# Refining a nanobody against a LexA DNA binding domain-containing protein

The starting design is a nanobody that rests all three binding loops (CDRs) against a largely helical patch on its target, a LexA DNA binding domain-containing protein from Natronincola. All structures and binding effects here are model predictions, and experiments might show otherwise.

Target sequence: MGNGKLSILRAIEKYIRENGFNPTVGEVCRSLSIYSPNKVHSYLNQLEVLGIIEKQEIFQRGAMKITDKGREVIRAYEIIG

Starting nanobody: QVQLQESGGGVVGPGGSLRLACAFSGRTSSITAAAWFRQTPGEERDFVAAILVLLGSISYGDFVEGRFTITRDNAKNTVNLQMNFLKPEDTADYYCAAVMFDRLLRATLYWGQGTQVTVSS

Here is the predicted structure of the unmutated complex.
Amino acid sequence: MGNGKLSILRAIEKYIRENGFNPTVGEVCRSLSIYSPNKVHSYLNQLEVLGIIEKQEIFQRGAMKITDKGREVIRAYEIIG
Amino acid sequence: QVQLQESGGGVVGPGGSLRLACAFSGRTSSITAAAWFRQTPGEERDFVAAILVLLGSISYGDFVEGRFTITRDNAKNTVNLQMNFLKPEDTADYYCAAVMFDRLLRATLYWGQGTQVTVSS
Repeated sequence: MGNGKLSILRAIEKYIRENGFNPTVGEVCRSLSIYSPNKVHSYLNQLEVLGIIEKQEIFQRGAMKITDKGREVIRAYEIIG
Repeated sequence: QVQLQESGGGVVGPGGSLRLACAFSGRTSSITAAAWFRQTPGEERDFVAAILVLLGSISYGDFVEGRFTITRDNAKNTVNLQMNFLKPEDTADYYCAAVMFDRLLRATLYWGQGTQVTVSS
């Protein structure tokens, strides 16, 4: 079951909803303590390659933005599952 | 637009197995998620299983209890539901569904016509 990528994507979305801004990699790692940092980085890289997230730099803060395709994936999950 | 056609339904005894297939045609490259639902007369459709196309993530309704497996065959443009250890309460019309989005992130849900599964003692 491919839950790791979905779990990370949902964690990013939850962070944005709760805080009003995009999280850094470090903030995602801290929110998902059940995964090792290497595992989180691997899933984030996979999500970026798929075009689901992208890197965003605002005021030298390296954050991760959910793309339109990523929002489609989240919306599809919410509609179906 | 996309069209969905279910097949594989039928009558089986308790503990038996069936394999349902949902064939997609049309603009299948835009499908974001595919799913199976089921419905008995007078009730709302119950979620059975789903697959998120890009991530490959799979989810099941609680009542499935490990008995069903959803798979996707990209070459055949199908999404299949292997149903094992069937119980009388699994009797229902089974529908496949697909989710597509337009450029404004508006979702459209497409449904097949359904295939009847009957589990009789």

Numbering is sequential along each chain, with no antibody scheme. CDR1 and CDR3 lie along the target helix running from Asp68 to Ile80, and the binder's framework Phe47 touches its end. CDR2 meets that helix too and reaches across to target Lys5, Leu6 and Ile52.

Each round alters the current lead, the best design so far. Substituted residues always belong to the binder, and their contact partners to the target.

## Round 1: Leu55 to Gln

Leu55 in CDR2 sits against target Lys5, Leu6, Ile52 and Val73. The change to Gln is predicted to hurt binding badly. No reliable complex emerges, probably because a polar amide gives up its water and gains little in this greasy pocket. The starting design remains the lead.

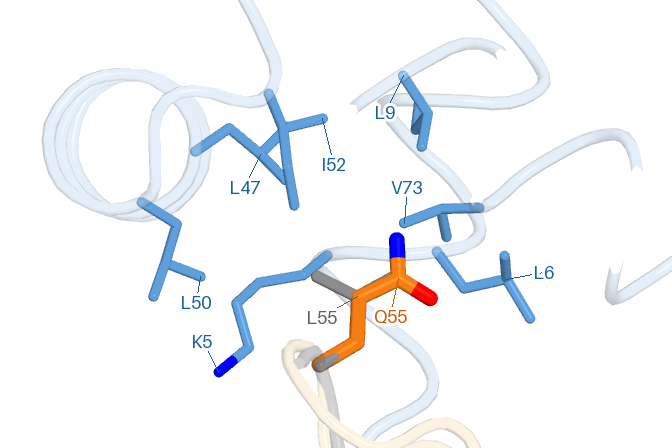
Leu55 to Gln, laid onto the earlier pose near target Lys5, Leu6, Ile52 and Val73, with the old side chain gray, the new one orange and target residues blue. Throughout, dashed lines are the polar contacts of just the one model drawn; the text follows the consensus of the predictions, so the two can differ.

## Round 2: Leu55 to Ile

The same leucine now becomes its isomer. Per the model, Ile55 probably enhances recognition of the target, and this variant becomes the current lead. It keeps leucine's partners and adds a backbone hydrogen bond to Lys5, while binder Ile58 forms one to Asn3. Branching nearer the backbone may settle the loop while keeping the pocket filled.

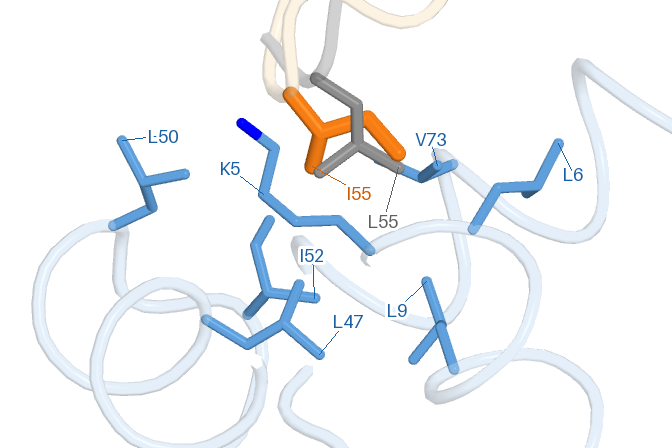
Leu55 to Ile beside target Lys5, Leu6, Ile52 and Val73.

## Round 3: Leu54 to Ile and Leu109 to Tyr

Leu54 in CDR2 touches target Lys69 and Val73, and Leu109 in CDR3 touches Ile79. Carrying both substitutions, the binder is predicted to be much weaker than the current lead. Ile54 loses Val73 and Tyr109 only grazes Ile79. Lost hydrophobic packing is a likely cause, though either substitution could be responsible.

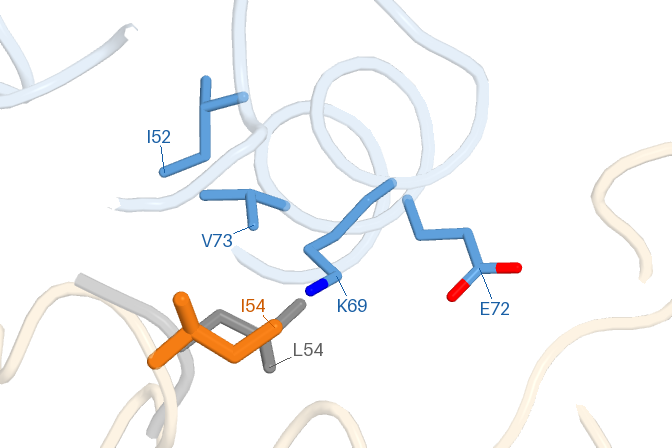
Leu54 to Ile near target Lys69 and Val73.

## Round 4: Phe101 to Trp

Phe101 in CDR3 lies across target Glu72, Arg75 and Ala76. The change to Trp sharply hurts predicted binding. Trp101 loses Ala76, and binder Leu105 comes away from Asp68 and Glu72. The larger ring may fit poorly against the helix and displace its own loop.

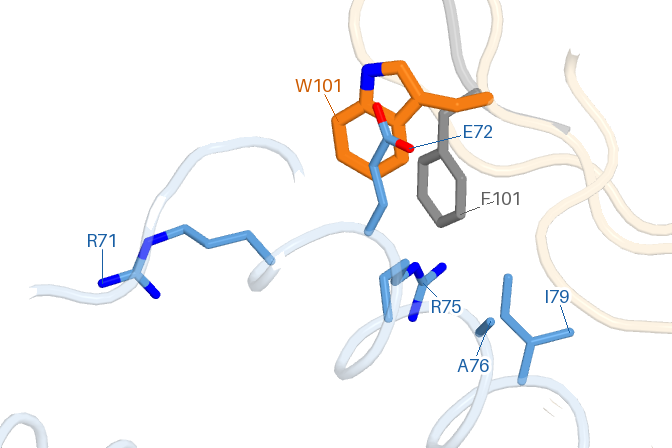
Phe101 to Trp beside target Glu72, Arg75 and Ala76.

## Round 5: Ala35 to Val, Ile55 to Trp, Ser57 to Tyr and Asp102 to Arg

Ala35 in CDR1 meets target Ile80, and Ile55 fills its pocket. Ser57 in CDR2 brushes Asn3 and Leu6, and Asp102 in CDR3 brushes Glu72. Per the model, this set probably impairs recognition severely. No dependable pose is found. Every replacement is larger, so crowding is plausible, but its source is unclear.

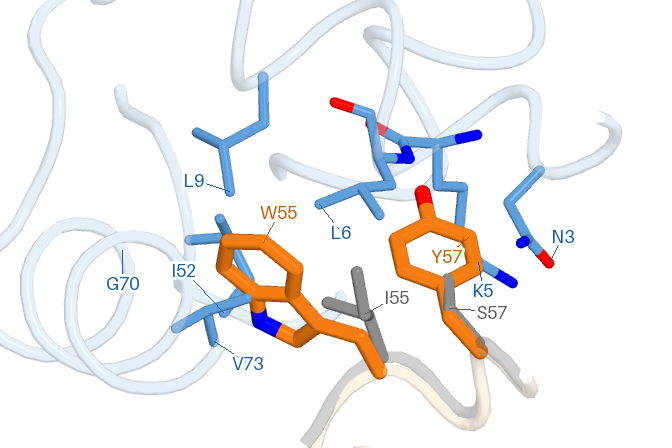
Ile55 to Trp and Ser57 to Tyr, laid onto the earlier pose near target Asn3, Lys5, Leu6 and Ile52.

## Round 6: Ser57 to Asp

Ser57 has only a light touch on target Asn3 and Leu6. Carrying Asp57, the binder improves in predicted binding and becomes the current lead. The aspartate nestles against Asn3, Lys5 and Leu6, hydrogen bonds to the Lys5 and Leu6 backbone, and forms a salt bridge with Lys5. It likely caps the start of this helix, where free backbone NH groups welcome negative charge.

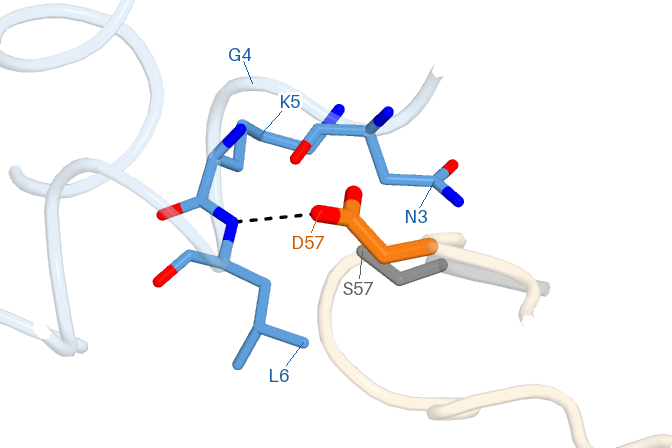
Ser57 to Asp beside target Asn3, Gly4, Lys5 and Leu6.

## Round 7: Leu52 to Met and Ile55 to Val

In CDR2, Leu52 touches target Leu6 and Tyr77, while Ile55 occupies the neighboring pocket. The paired change is expected to hurt binding greatly. Met52 gains Val73 and Ala76 but loses Leu6. Val55 keeps its backbone bond but packs only against Val73, and binder Asp57 loses its salt bridge. Together they seem to loosen the hold on the target's first helix.

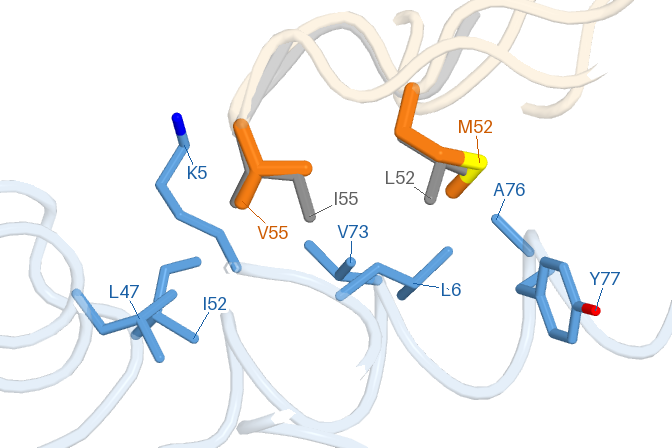
Leu52 to Met and Ile55 to Val among target Lys5, Leu6, Val73 and Tyr77.

## Round 8: Thr32 to Ile and Ala35 to Gly

In CDR1, Thr32 rests on target Glu72, Val73 and Ala76, and Ala35 on Ile80. Per the model, the pair probably impairs recognition heavily. Ile32 loses Glu72, Gly35 hardly reaches Ile80, and binder Phe47 leaves Ile80 too. New backbone hydrogen bonds from binder Ala107 to Glu72 and Arg75 apparently cannot offset the lost packing.

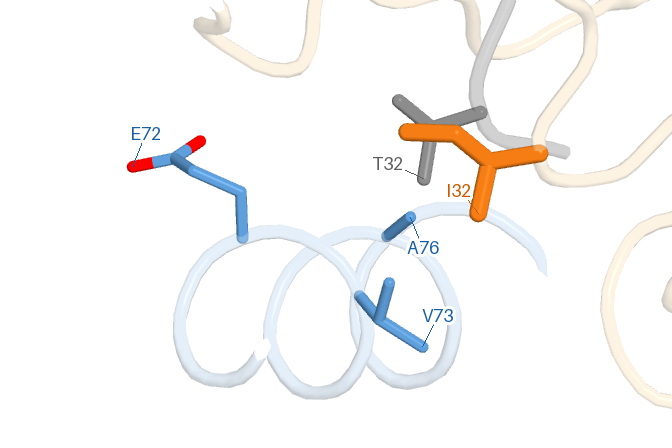
Thr32 to Ile beside target Glu72, Val73 and Ala76.

## Round 9: Asp57 to Asn

Asp57 holds target Lys5 by a salt bridge and bonds to the nearby backbone. Carrying Asn57, the binder is predicted to be weaker than the current lead. Only packing against Leu6 survives, and binder Ile55 loses its backbone bond. Since Asn is nearly the same shape, the charge likely matters.

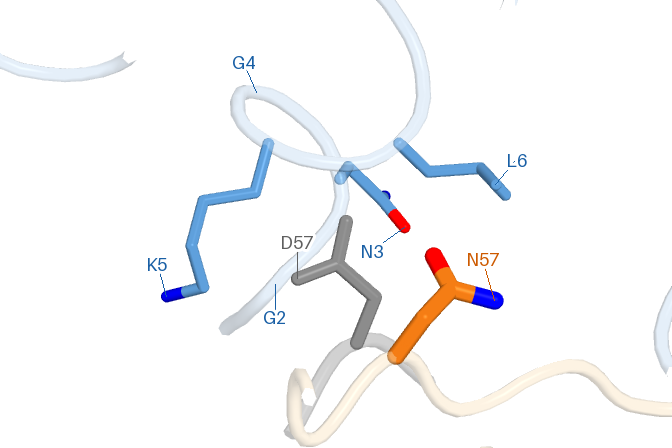
Asp57 to Asn beside target Asn3, Lys5 and Leu6.

## Round 10: Ala107 to Pro

Ala107 in CDR3 skims target Arg75 and Ile79. The change to Pro is roughly neutral for predicted binding, so the lead stays as it is. The ring settles against Ile79, but this contact seems to add little alone.

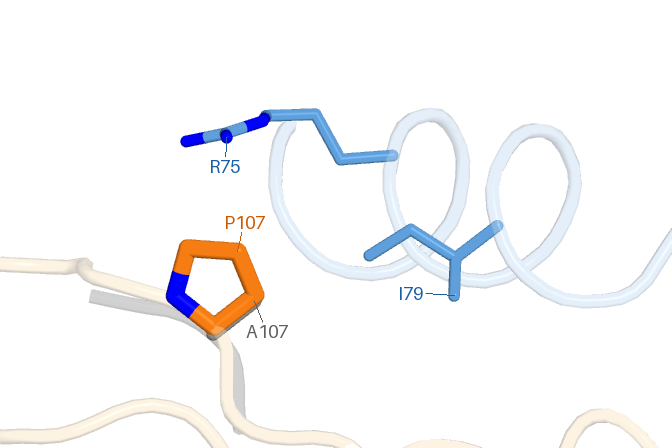
Ala107 to Pro near target Arg75 and Ile79.

## Round 11: Ala50 to Leu and Ala107 to Pro

The same proline substitution now accompanies one at Ala50 in CDR2, which by now scarcely reaches target Ile80. Per the model, the pair probably enhances recognition, and both enter the current lead. Binder Leu50 packs against Tyr77 and Ile80, while binder Phe47 leaves Ile80. Pro107 again meets Ile79. Since proline alone is neutral, the gain likely comes from leucine filling hydrophobic space, perhaps with the proline's help.

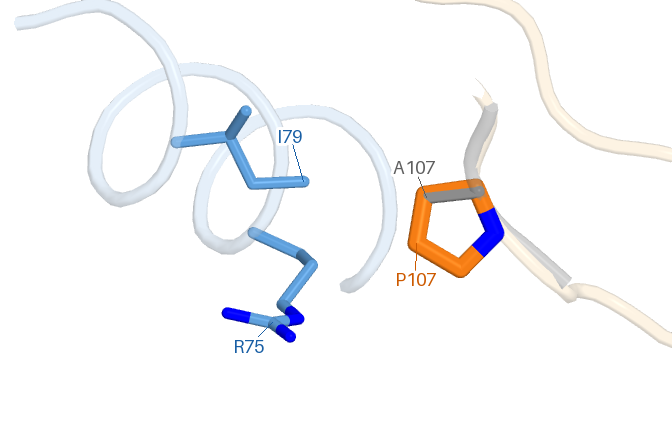
Ala107 to Pro beside target Arg75 and Ile79.

## Round 12: Ala33 to Thr, Asp57 to Trp, Leu105 to Asp and Leu109 to Phe

Ala33 in CDR1 grazes target Ala76 and Ile80, and Asp57 pairs with Lys5. In CDR3, Leu105 touches Asp68, and Leu109 touches Ile79 and Ile80. Carrying this set, the binder is predicted to be far weaker than the current lead. The model cannot place it with confidence. Losing the helix cap and putting an acid beside Asp68 could both contribute.

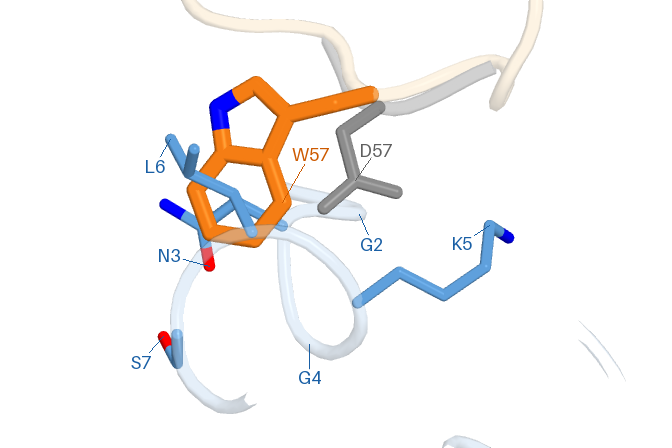
Asp57 to Trp, laid onto the earlier pose near target Asn3, Gly4, Lys5 and Leu6.

## Round 13: Ser29 to Pro, Leu52 to Phe, Leu54 to Pro and Ile58 to Thr

Ser29 in CDR1 has no lasting target contact. In CDR2, Leu52 touches target Leu6 and Tyr77, Leu54 touches Val73, and Ile58 makes a backbone bond with Gly2. The combined change helps predicted binding, and the whole set joins the current lead.

Phe52 spans Leu6, Val73, Ala76 and Tyr77, Pro54 meets Lys69 and Val73, and Thr58 hydrogen bonds to Asn3. Pro29 stays clear of the target. Binder Leu50 loses Tyr77, and binder Ile55 loses Val73. Broader aromatic packing and a stiffer loop may help, but no substitution can be credited individually.

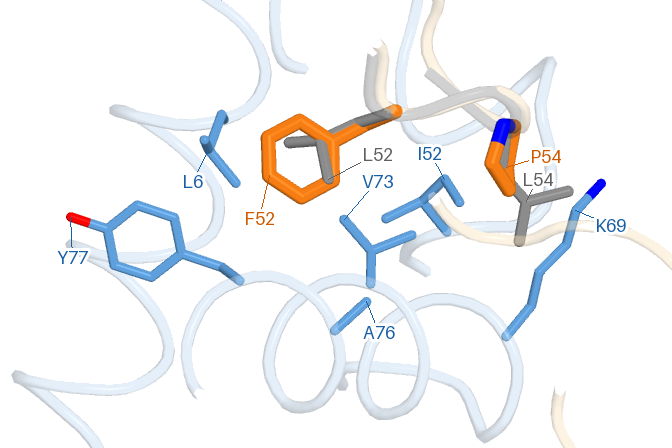
Leu52 to Phe and Leu54 to Pro among target Leu6, Lys69, Val73, Ala76 and Tyr77.

## Round 14: Ala35 to Pro, Pro54 to Arg, Ala97 to Arg and Val99 to Thr

Ala35 touches target Ile80, and Pro54 touches Lys69 and Val73. In CDR3, Ala97 grazes Ile80, while Val99 lies against Ala76, Ile79 and Ile80. Per the model, this set probably impairs recognition drastically. No trustworthy complex results. Charged and polar groups facing a hydrophobic patch are possible causes, as is a proline disturbing the fold.

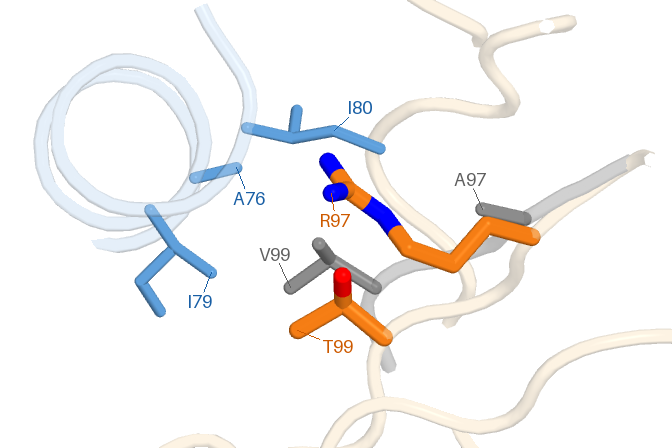
Val99 to Thr and Ala97 to Arg, laid onto the earlier pose near target Ala76, Ile79 and Ile80.

## Round 15: Pro54 to Ser and Pro107 to Arg

Pro54 rests on target Lys69 and Val73, and Pro107 on Arg75 and Ile79. Carrying both substitutions, the binder is expected to fall far below the current lead in binding. Its placement becomes uncertain. Serine offers less hydrophobic surface and arginine may repel Arg75, though their effects cannot be separated.

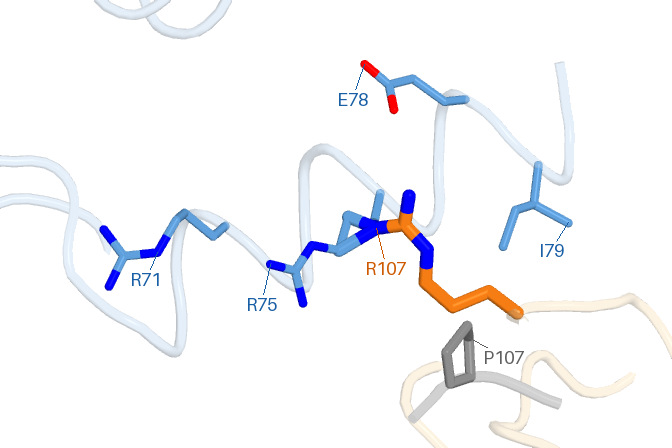
Pro107 to Arg near target Arg75, Glu78 and Ile79.

## Round 16: Ala97 to Phe and Leu105 to Trp

Ala97 lies just within reach of target Ile80, and Leu105 touches Asp68. The paired change is predicted to hurt binding. Phe97 packs against Ile80 and Trp105 adds Glu72, but binder Ala35 and framework Phe37 both lose Ile80. The added bulk may simply displace existing contacts.

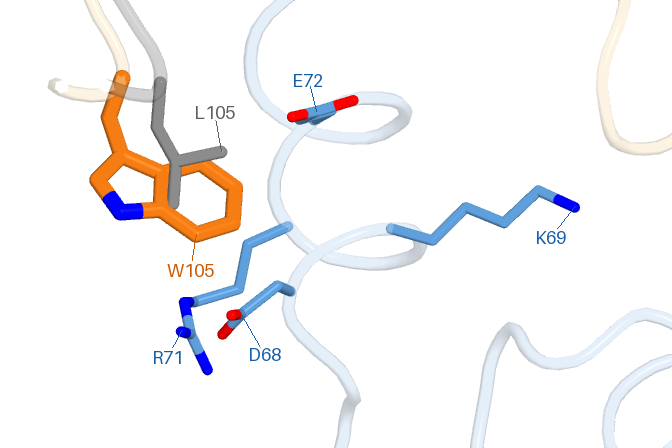
Leu105 to Trp beside target Asp68 and Glu72.

## Round 17: Asp57 to His

Asp57 still engages target Lys5 and the adjoining backbone. Per the model, His57 probably impairs recognition. It hydrogen bonds to Asn3 and touches Leu6, but lacks the salt bridge and capping bonds. As with Asn, a polar group seems a poor substitute for negative charge.

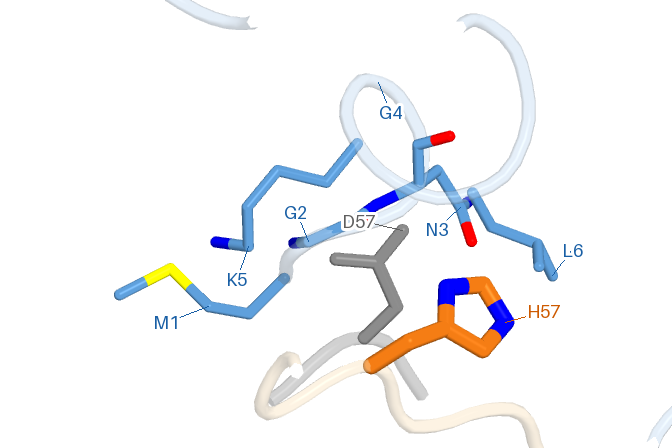
Asp57 to His beside target Asn3, Lys5 and Leu6.

## Round 18: Phe101 to Lys

Phe101 now lies against target Glu72 and Arg75. Carrying Lys101, the binder is weaker than the current lead in predicted binding. Lysine forms a salt bridge with Glu72 but loses Arg75, and binder Leu105 leaves Asp68. Taken with the Trp result, this suggests that the site prefers a ring of phenylalanine's size.

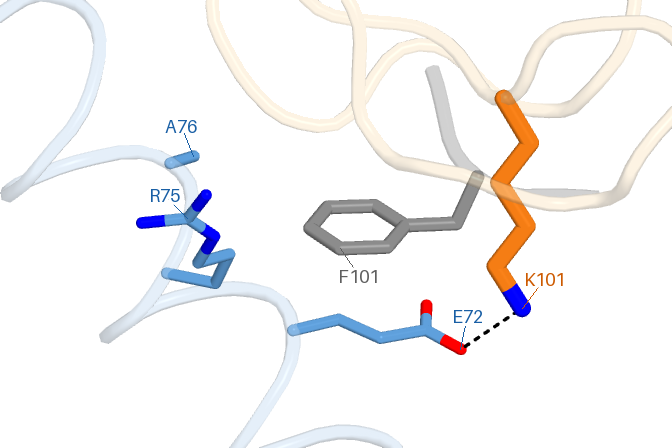
Phe101 to Lys beside target Glu72, Arg75 and Ala76.

## Round 19: Ala35 to Ile

Ala35 sits against target Ile80. The change to Ile hurts predicted binding. Ile35 keeps that contact, but binder Phe37 loses Ile80 and binder Leu109 loses Ile79. The larger side chain probably props the surfaces apart.

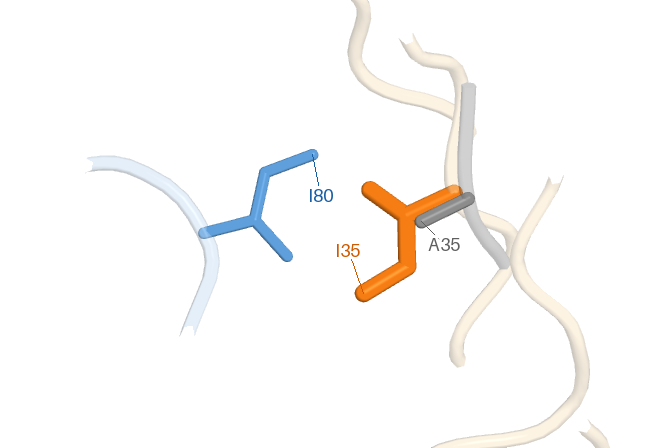
Ala35 to Ile beside target Ile80.

## The final design

The best design is the lead from round 13, with a confidently modelled interface and far better predicted binding than the start. It carries Ser29 to Pro, Ala50 to Leu, Leu52 to Phe, Leu54 to Pro, Leu55 to Ile, Ser57 to Asp, Ile58 to Thr and Ala107 to Pro.

Final sequence: QVQLQESGGGVVGPGGSLRLACAFSGRTPSITAAAWFRQTPGEERDFVALIFVPIGDTSYGDFVEGRFTITRDNAKNTVNLQMNFLKPEDTADYYCAAVMFDRLLRPTLYWGQGTQVTVSS

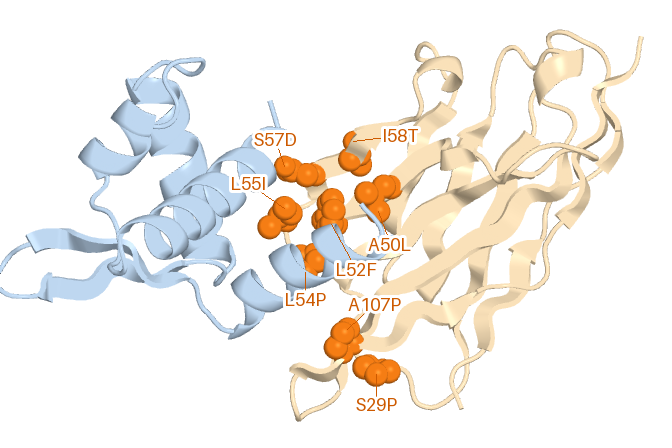
The final complex, with the target pale blue, the binder pale orange and side chains that differ from the start shown as orange spheres.

## What this target wants

At the target's first helix, the predictions favor an aspartate at binder position 57, capping the backbone and pairing with Lys5. Beside it, they favor isoleucine at 55, against target Leu6 and Ile52. Binder Phe52, Pro54 and Thr58 extend this surface, though they are supported only as part of a group.

Along the target's last helix, the predictions favor close, mostly hydrophobic packing. Binder Thr32 and Phe101 cover the area around Glu72, while Val99, Pro107 and Leu109 meet Ile79. A small Ala35 appears to leave room for binder Phe37 at Ile80. Leucine at binder position 50 helps when introduced, although its contacts fade later.

The predictions argue against a polar residue at 55, losing the charge at 57, Trp or Lys at 101, and extra bulk at 35. New contacts, even salt bridges, tend not to pay when they cost the packing around them.